The target was a ThiS family protein from Bacillota. Its binding site combined an exposed strand edge with a largely hydrophobic sheet face and the neighbouring loops and helices.

Target sequence: MAKVTVKLFGVMRLDSKISGAQIEIERISDIFNVLNENIKSEAPQEKLLSFNDAVVFVNGERCKKKSFKPSNGDEIWLMSPSSGG

Starting minibinder, 93 residues: EEEEEEEENEGNKIWYDLGNNSFFGPDMTPEEFKRIYKAIAKALLDAIGDDDDEEEIDFEALEEAAKGDPEARDLFILLRQVYEEYLRRLAQQ

Modelled complex:
């Protein structure tokens, strides 16, 4: 388990209304489970966050593995570009 | 503080945007924009196979090089969005 700071940017920030979190996790994929349990929407399945929709950075480095195990104090960025609209 | 709401559950803290949704958040500093920009730019250059650490970024060349690669395309879109928002906020000073 590592305590990390997560910051959201882009479409997933707009859709979930979550700006960030400080949470304990084992791996990057756990972030989405924790965040999805905390979305304040009456229809959360329509707004669920997914690793596959996110561009993820760990301490400013591109992370493409959802199984990556972060360290205590890591800063995680979840970014989702707007669709071509 | 009133633009965000914090909820705490056994040491976990979740922050929520209140009222106004923001792509990048209202409180980002120029330094934070630059950090994010550099991280995305590096990831994009790595994705298209360009090891040249040129100081200047040519968006038209990057857009062309990113065609056909969904990873590079997502990174290019993000890079442009960060740059445009940074410029937009500078123009409001």
């Amino acid at each position: 388990m590592a305590k990390v700071t997560v910051k959201l940017f882009g479409v997933m920030r707009l859709d979930s209304k979550i700006s960030g979190a400080q949470i304990e996790i084992e791996r990057i994929s756990d972030i989405f489970n924790v965040l999805n349990e905390n979305i304040k929407s009456e229809a959360p399945q329509e707004k669920l966050l997914s690793f596959n929709d996110a561009v993820v950075f760990v301490n400013g480095e591109r992370c493409k593995k959802k199984s990556f195990k972060p360290s205590n104090g890591d800063e995680i960025w979840l970014m989702s570009p707007s669709s071509g609209g | 503080e009133e633009e965000e709401e914090e909820e705490e559950n056994e040491g976990n803290k979740i922050w929520y945007d209140l009222g106004n949704n923001s792509f990048f958040g209202p409180d980002m500093t120029p330094e934070e924009f630059k950090r994010i920009y550099k991280a995305i730019a590096k990831a994009l250059l790595d994705a298209i196979g360009d090891d040249d650490d040129e100081e200047e970024i040519d968006f038209e060349a990057l857009e062309e090089a990113a065609k056909g690669d969904p990873e590079a395309r997502d990174l290019f879109i993000l890079l442009r969005q960060v740059y445009e928002e940074y410029l937009r906020r500078l123009a409001q000073q």

All structures here were computed, and every effect was judged from a predicted interface rather than measured.

Initially, the binder's second strand paired with the target's backbone along K17 to Q22, and the following loop lay against target F9, G10, V11 and L14. Binder helix 1 covered target F57, W77 and M79, while helix 3 reached target V55, P81 and S82. Each variant was made from, and compared with, the current lead, meaning the best design up to that point.

Y16F/F23M made no real difference to predicted complex formation, and the starting design stayed. Without its hydroxyl, binder residue 16 lost a hydrogen bond to the target's N38 backbone. The methionine kept the backbone bond to target G10 but left V11. New contacts elsewhere, including a salt bridge to target K64, may have compensated.

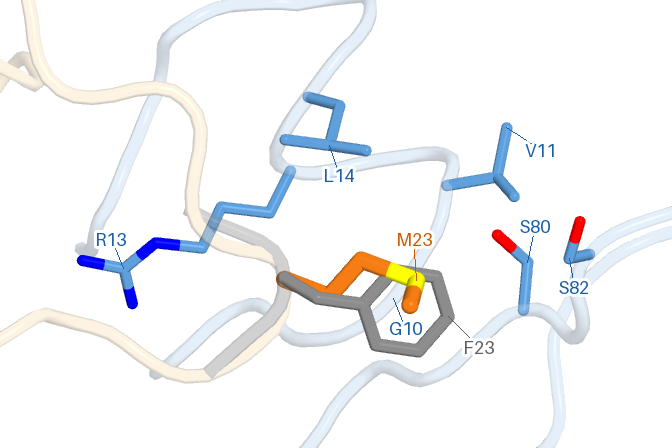
F23M beside target G10, V11 and L14, with the old side chain gray, the new one orange and target residues blue. Throughout, dashed lines are the polar contacts of just the one model drawn; only those that persist from model to model count as bonds in the text.

With D17T/Q81E, predicted binding improved, and this became the current lead. The threonine gave up a salt bridge to target R13, which binder E2 picked up, while adding a hydrogen bond to the target's K17 backbone and resting against S19. The glutamate bonded to target S82 through its backbone as well as its side chain. Either edit could have been responsible.

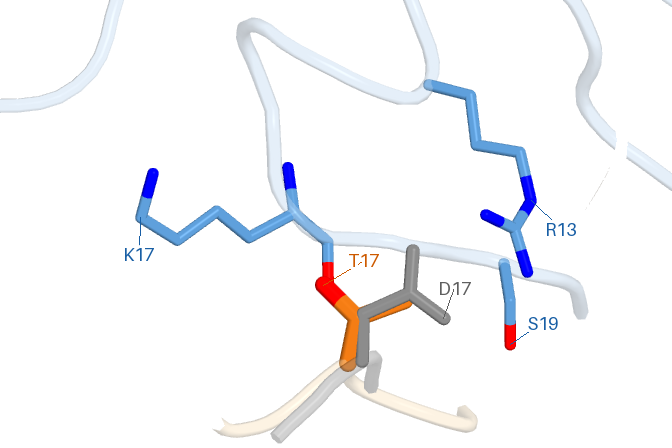
D17T among target R13, K17 and S19.

E2D/L78Y made for a far worse binder in the model. The shorter aspartate lost the salt bridge to target R13. Binder L78 had nestled among target V55, M79 and P81, whereas tyrosine left V55 and reached G10 and S80. Packing on target F9 and W77 also thinned, suggesting that the ring fitted poorly.

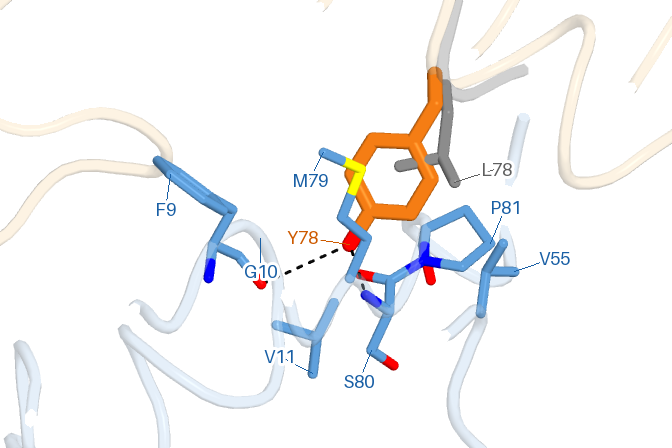
L78Y with target G10, V55, M79 and P81.

The E7N/L78W form was predicted to grip less tightly. The asparagine removed a negative charge near target E42, which would ordinarily be welcome. Tryptophan, however, traded target V55 and P81 for F9, G10 and S80, again hinting that an aromatic ring was too bulky here.

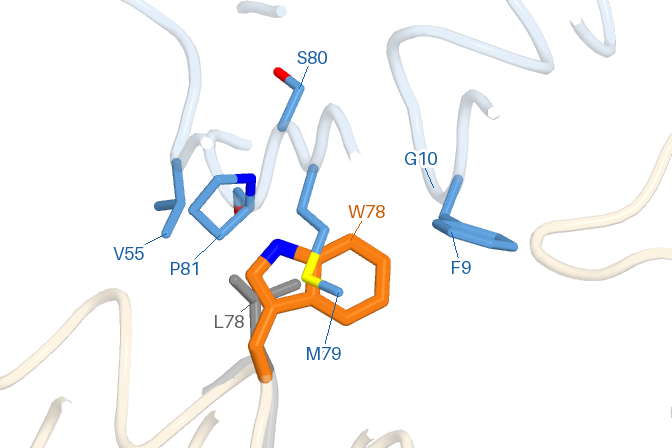
L78W with target F9, V55, M79 and P81.

For W15I/F24L, the computed consequence was a loss in binding. Isoleucine preserved the strand's backbone pairing but covered only target G20, where tryptophan had also spanned A21 and Q22. Glycine leaves room on a strand's surface that a broad indole probably fills better. The loop leucine still touched target F9.

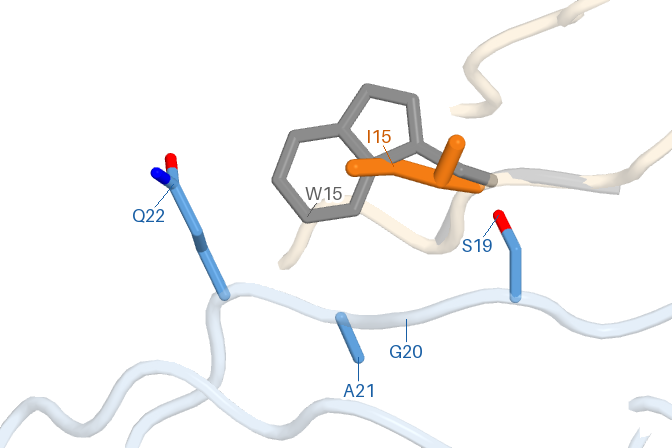
W15I over target S19, G20, A21 and Q22.

Predicted binding held steady with I36V/D74Q, which was not carried forward. The smaller valine retained target W77 and M79 but no longer reached F9, while the glutamine added target V55 to its P81 contact. The changes may have been minor or may have cancelled.

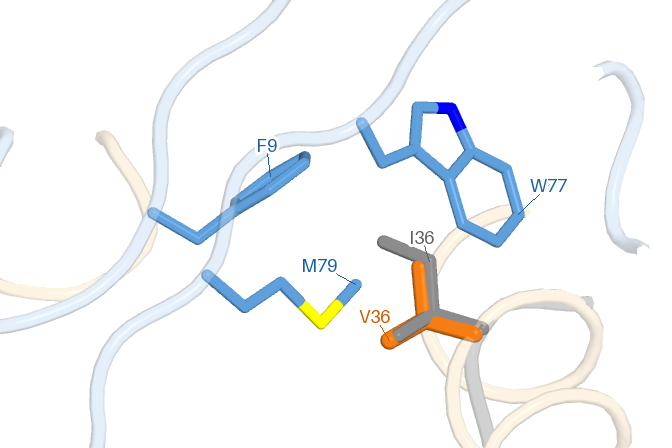
I36V facing target F9, W77 and M79.

W15I/Y16L gave a worse predicted binder. The strand pairing slipped: binder residue 15 bonded to target Q22 instead of S19 and G20, and binder T17 paired with target S19. The leucine lay against target A21 and N38, without tyrosine's I18 contact or hydrogen bond to N38. The aromatic pair may have helped hold the register.

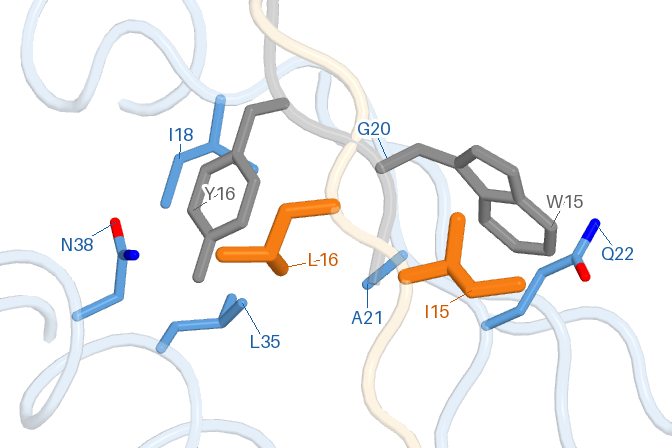
W15I/Y16L near target I18, G20, Q22 and N38, with the old binder laid onto the new pose.

The A43V/R73L variant had a looser modelled grip. Valine touched the same target residues as alanine, F57 and R62, while the leucine lost arginine's hydrogen bond to the target's S83 backbone. That loss, or crowding by the branched valine, could have accounted for it.

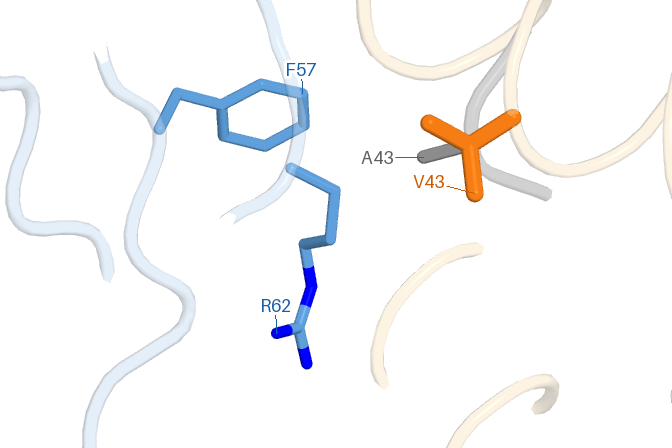
A43V next to target F57 and R62.

F24E/R35Y set predicted complex formation back. The glutamate exchanged aromatic packing on target F9 for a salt bridge with R13, and the binder loop rearranged its backbone bonds. The tyrosine lay on target W77, as arginine had. A charge pair was perhaps a poor substitute for covering a hydrophobic ring.

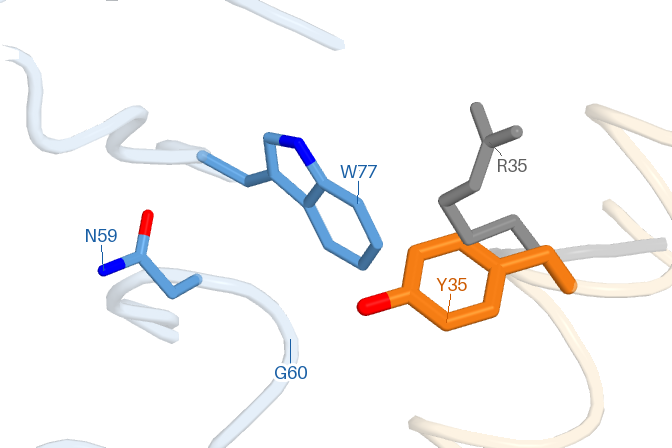
R35Y near target N59, G60 and W77.

With T17Y/I77L, computed binding deteriorated. Tyrosine kept the backbone pairing with target K17 but lost threonine's extra hydrogen bond there and its S19 contact. The salt bridge from binder E2 to target R13 also went. Since the leucine still met target P81, the strand edit seemed the likelier cause.

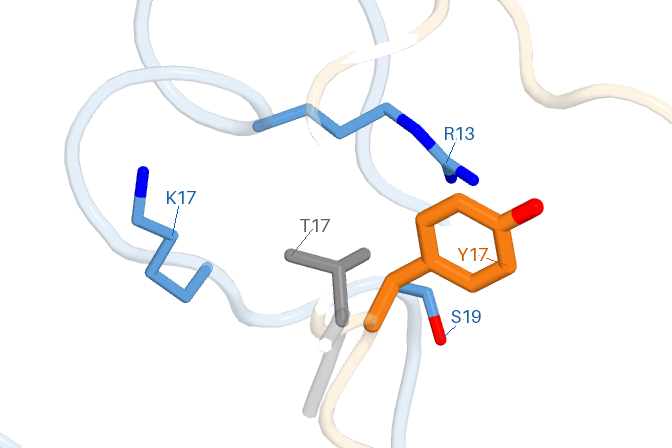
T17Y among target R13, K17 and S19.

E10N/G25P made for a better predicted binder and became the current lead. Binder residue 10 had no consistent target contact in either form. Glycine had only grazed target R13, whereas proline settled against both F9 and R13. Proline adds nonpolar surface and restricts the backbone, so it plausibly steadied the loop, although it was never tested alone.

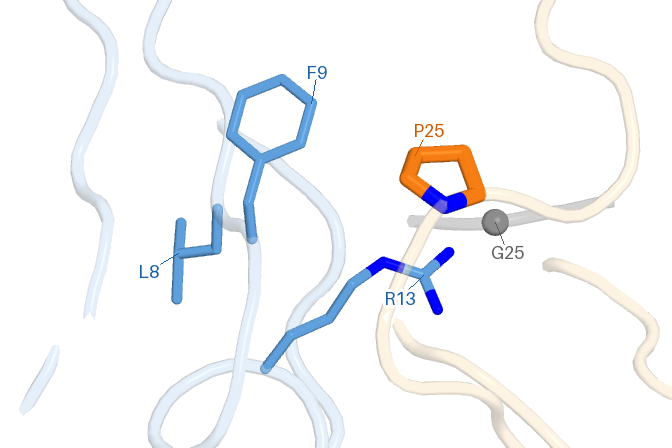
G25P beside target L8, F9 and R13.

The S22V/L78N form was expected to hold on far less tightly. Binder residue 22 kept its backbone hydrogen bond to target R13. The asparagine touched target M79 and bonded to the S80 backbone, but abandoned V55 and P81. A polar amide apparently could not replace leucine in that greasy patch.

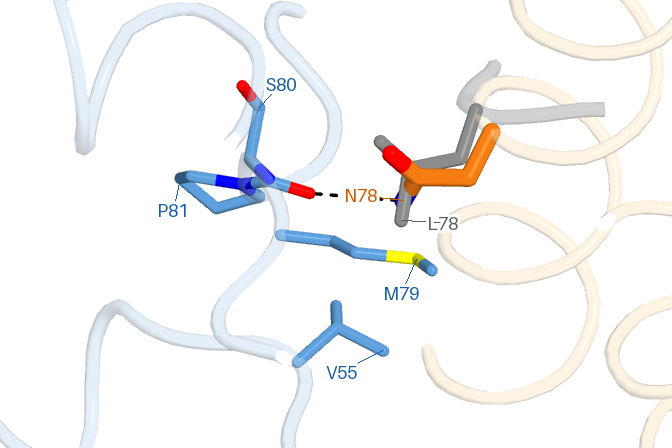
L78N with target V55, M79, S80 and P81.

N20A/Y83H left predicted complex formation about the same, so the current lead stood. Neither position engaged the target consistently before or after, which fitted the neutral result.

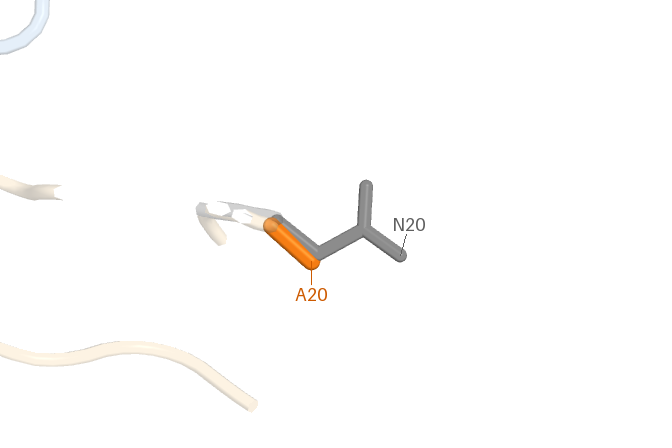
N20A, with no target residue close enough to be drawn.

When W15I/Y16L was tried on the current lead, predicted binding deteriorated sharply. The strand slipped as before, pairing binder residue 15 with target Q22. The leucine lost tyrosine's packing on target I18 and K40 and its bond to the N38 backbone, and the binder's first strand lost its salt bridges to target R13 and K40.

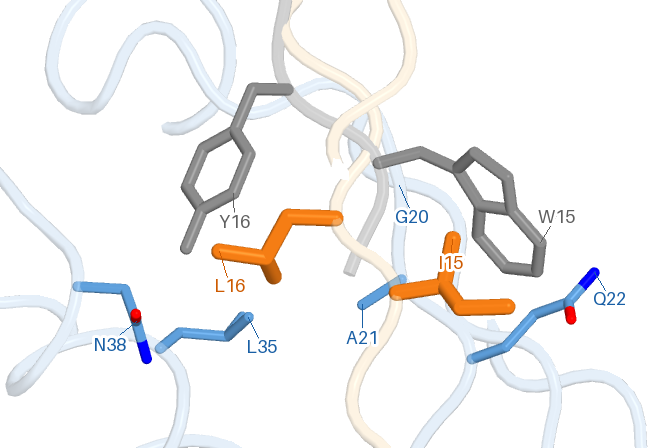
W15I/Y16L near target G20, A21, Q22 and N38, with the old binder superposed on the new pose.

W15I/I77T produced a worse binder in the model. The isoleucine moved to target I18 and N38, losing the backbone pairing with S19 and G20, and binder Y16 lost its bond to the target's N38 backbone. The threonine still touched target P81. The strand was therefore disturbed even with its tyrosine retained.

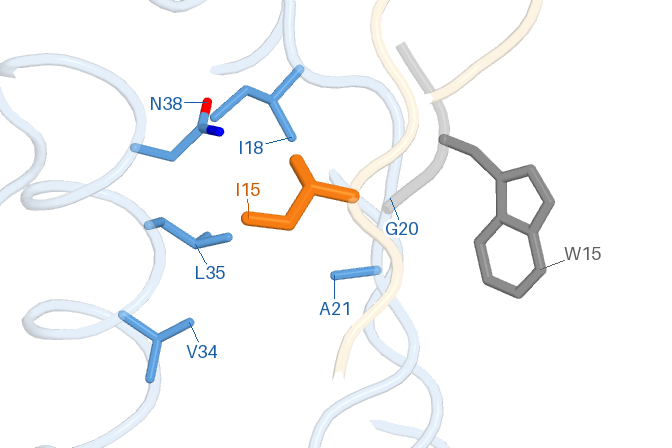
W15I near target I18, G20 and N38, with the old binder overlaid on the new pose.

The E2A/P26I variant had a weaker predicted hold. Alanine could not keep the salt bridge to target R13, and the isoleucine lost proline's glancing contact with that same arginine. The missing charge or a freer loop may have been to blame.

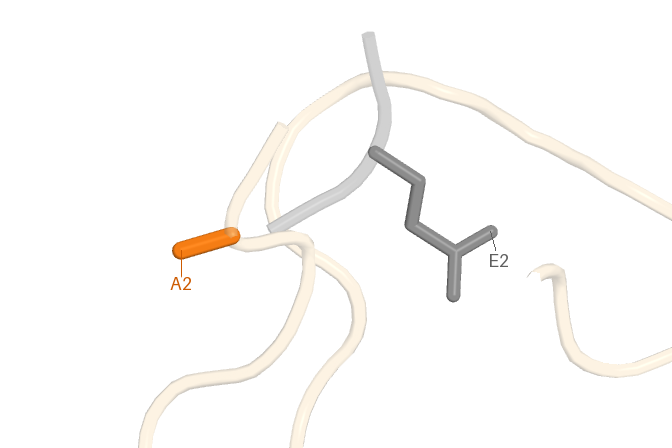
E2A, with the old binder laid onto the new pose and no target residue near enough to draw.

A43Y/E81M brought a large loss in predicted binding. Tyrosine kept target R62 but left F57, probably being too big for alanine's spot. Methionine lay against target P81 but gave up glutamate's hydrogen bonding to S82. Both could have contributed.

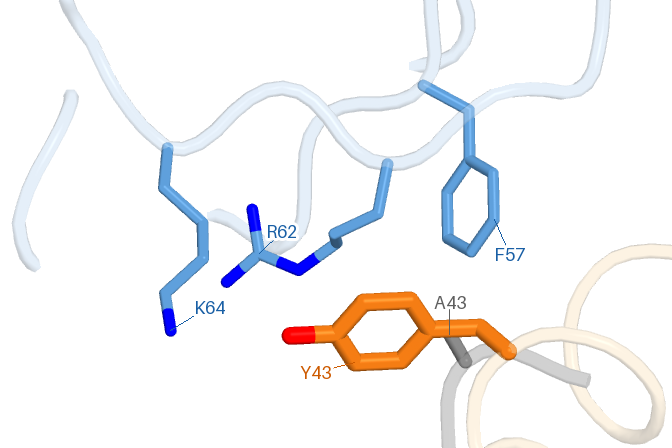
A43Y next to target F57, R62 and K64.

The best design overall carried E10N/D17T/G25P/Q81E. It was predicted to bind far better than the start, with a confidently modelled interface.

Final sequence: EEEEEEEENNGNKIWYTLGNNSFFPPDMTPEEFKRIYKAIAKALLDAIGDDDDEEEIDFEALEEAAKGDPEARDLFILLREVYEEYLRRLAQQ

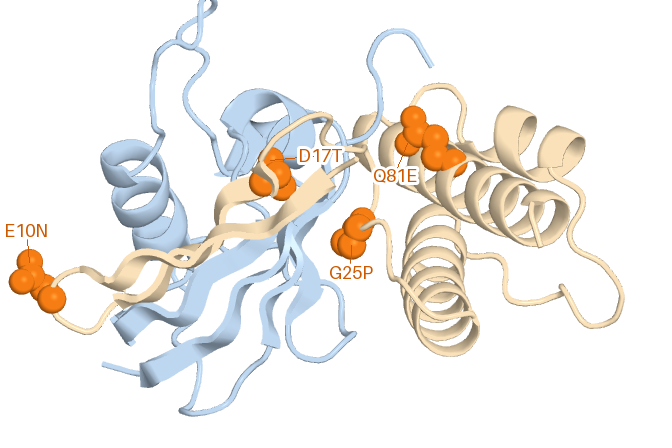
The final complex, with the target pale blue, the binder pale orange and side chains that differ from the start as orange spheres.

Along the target's strand edge, the predictions favored a binder strand held in register, with broad W15 over target G20 to Q22, aromatic Y16 by target I18, and small, hydrogen-bonding T17 at target K17. In the binder loop, they favored hydrophobic F24 and rigid P25 around target F9, with acidic binder E2 reaching target R13. On the sheet face, they favored compact nonpolar side chains at binder positions 36, 39, 40 and 43, leucine at 78 against target V55, M79 and P81, and a hydrogen-bond acceptor such as binder E81 at target S82.

Because edits came in pairs, these individual preferences remain inferences. The clearest things to avoid in the binder were aromatic or polar replacements for L78 and isoleucine in place of W15, followed by extra bulk at A43 and shortening or neutralizing E2.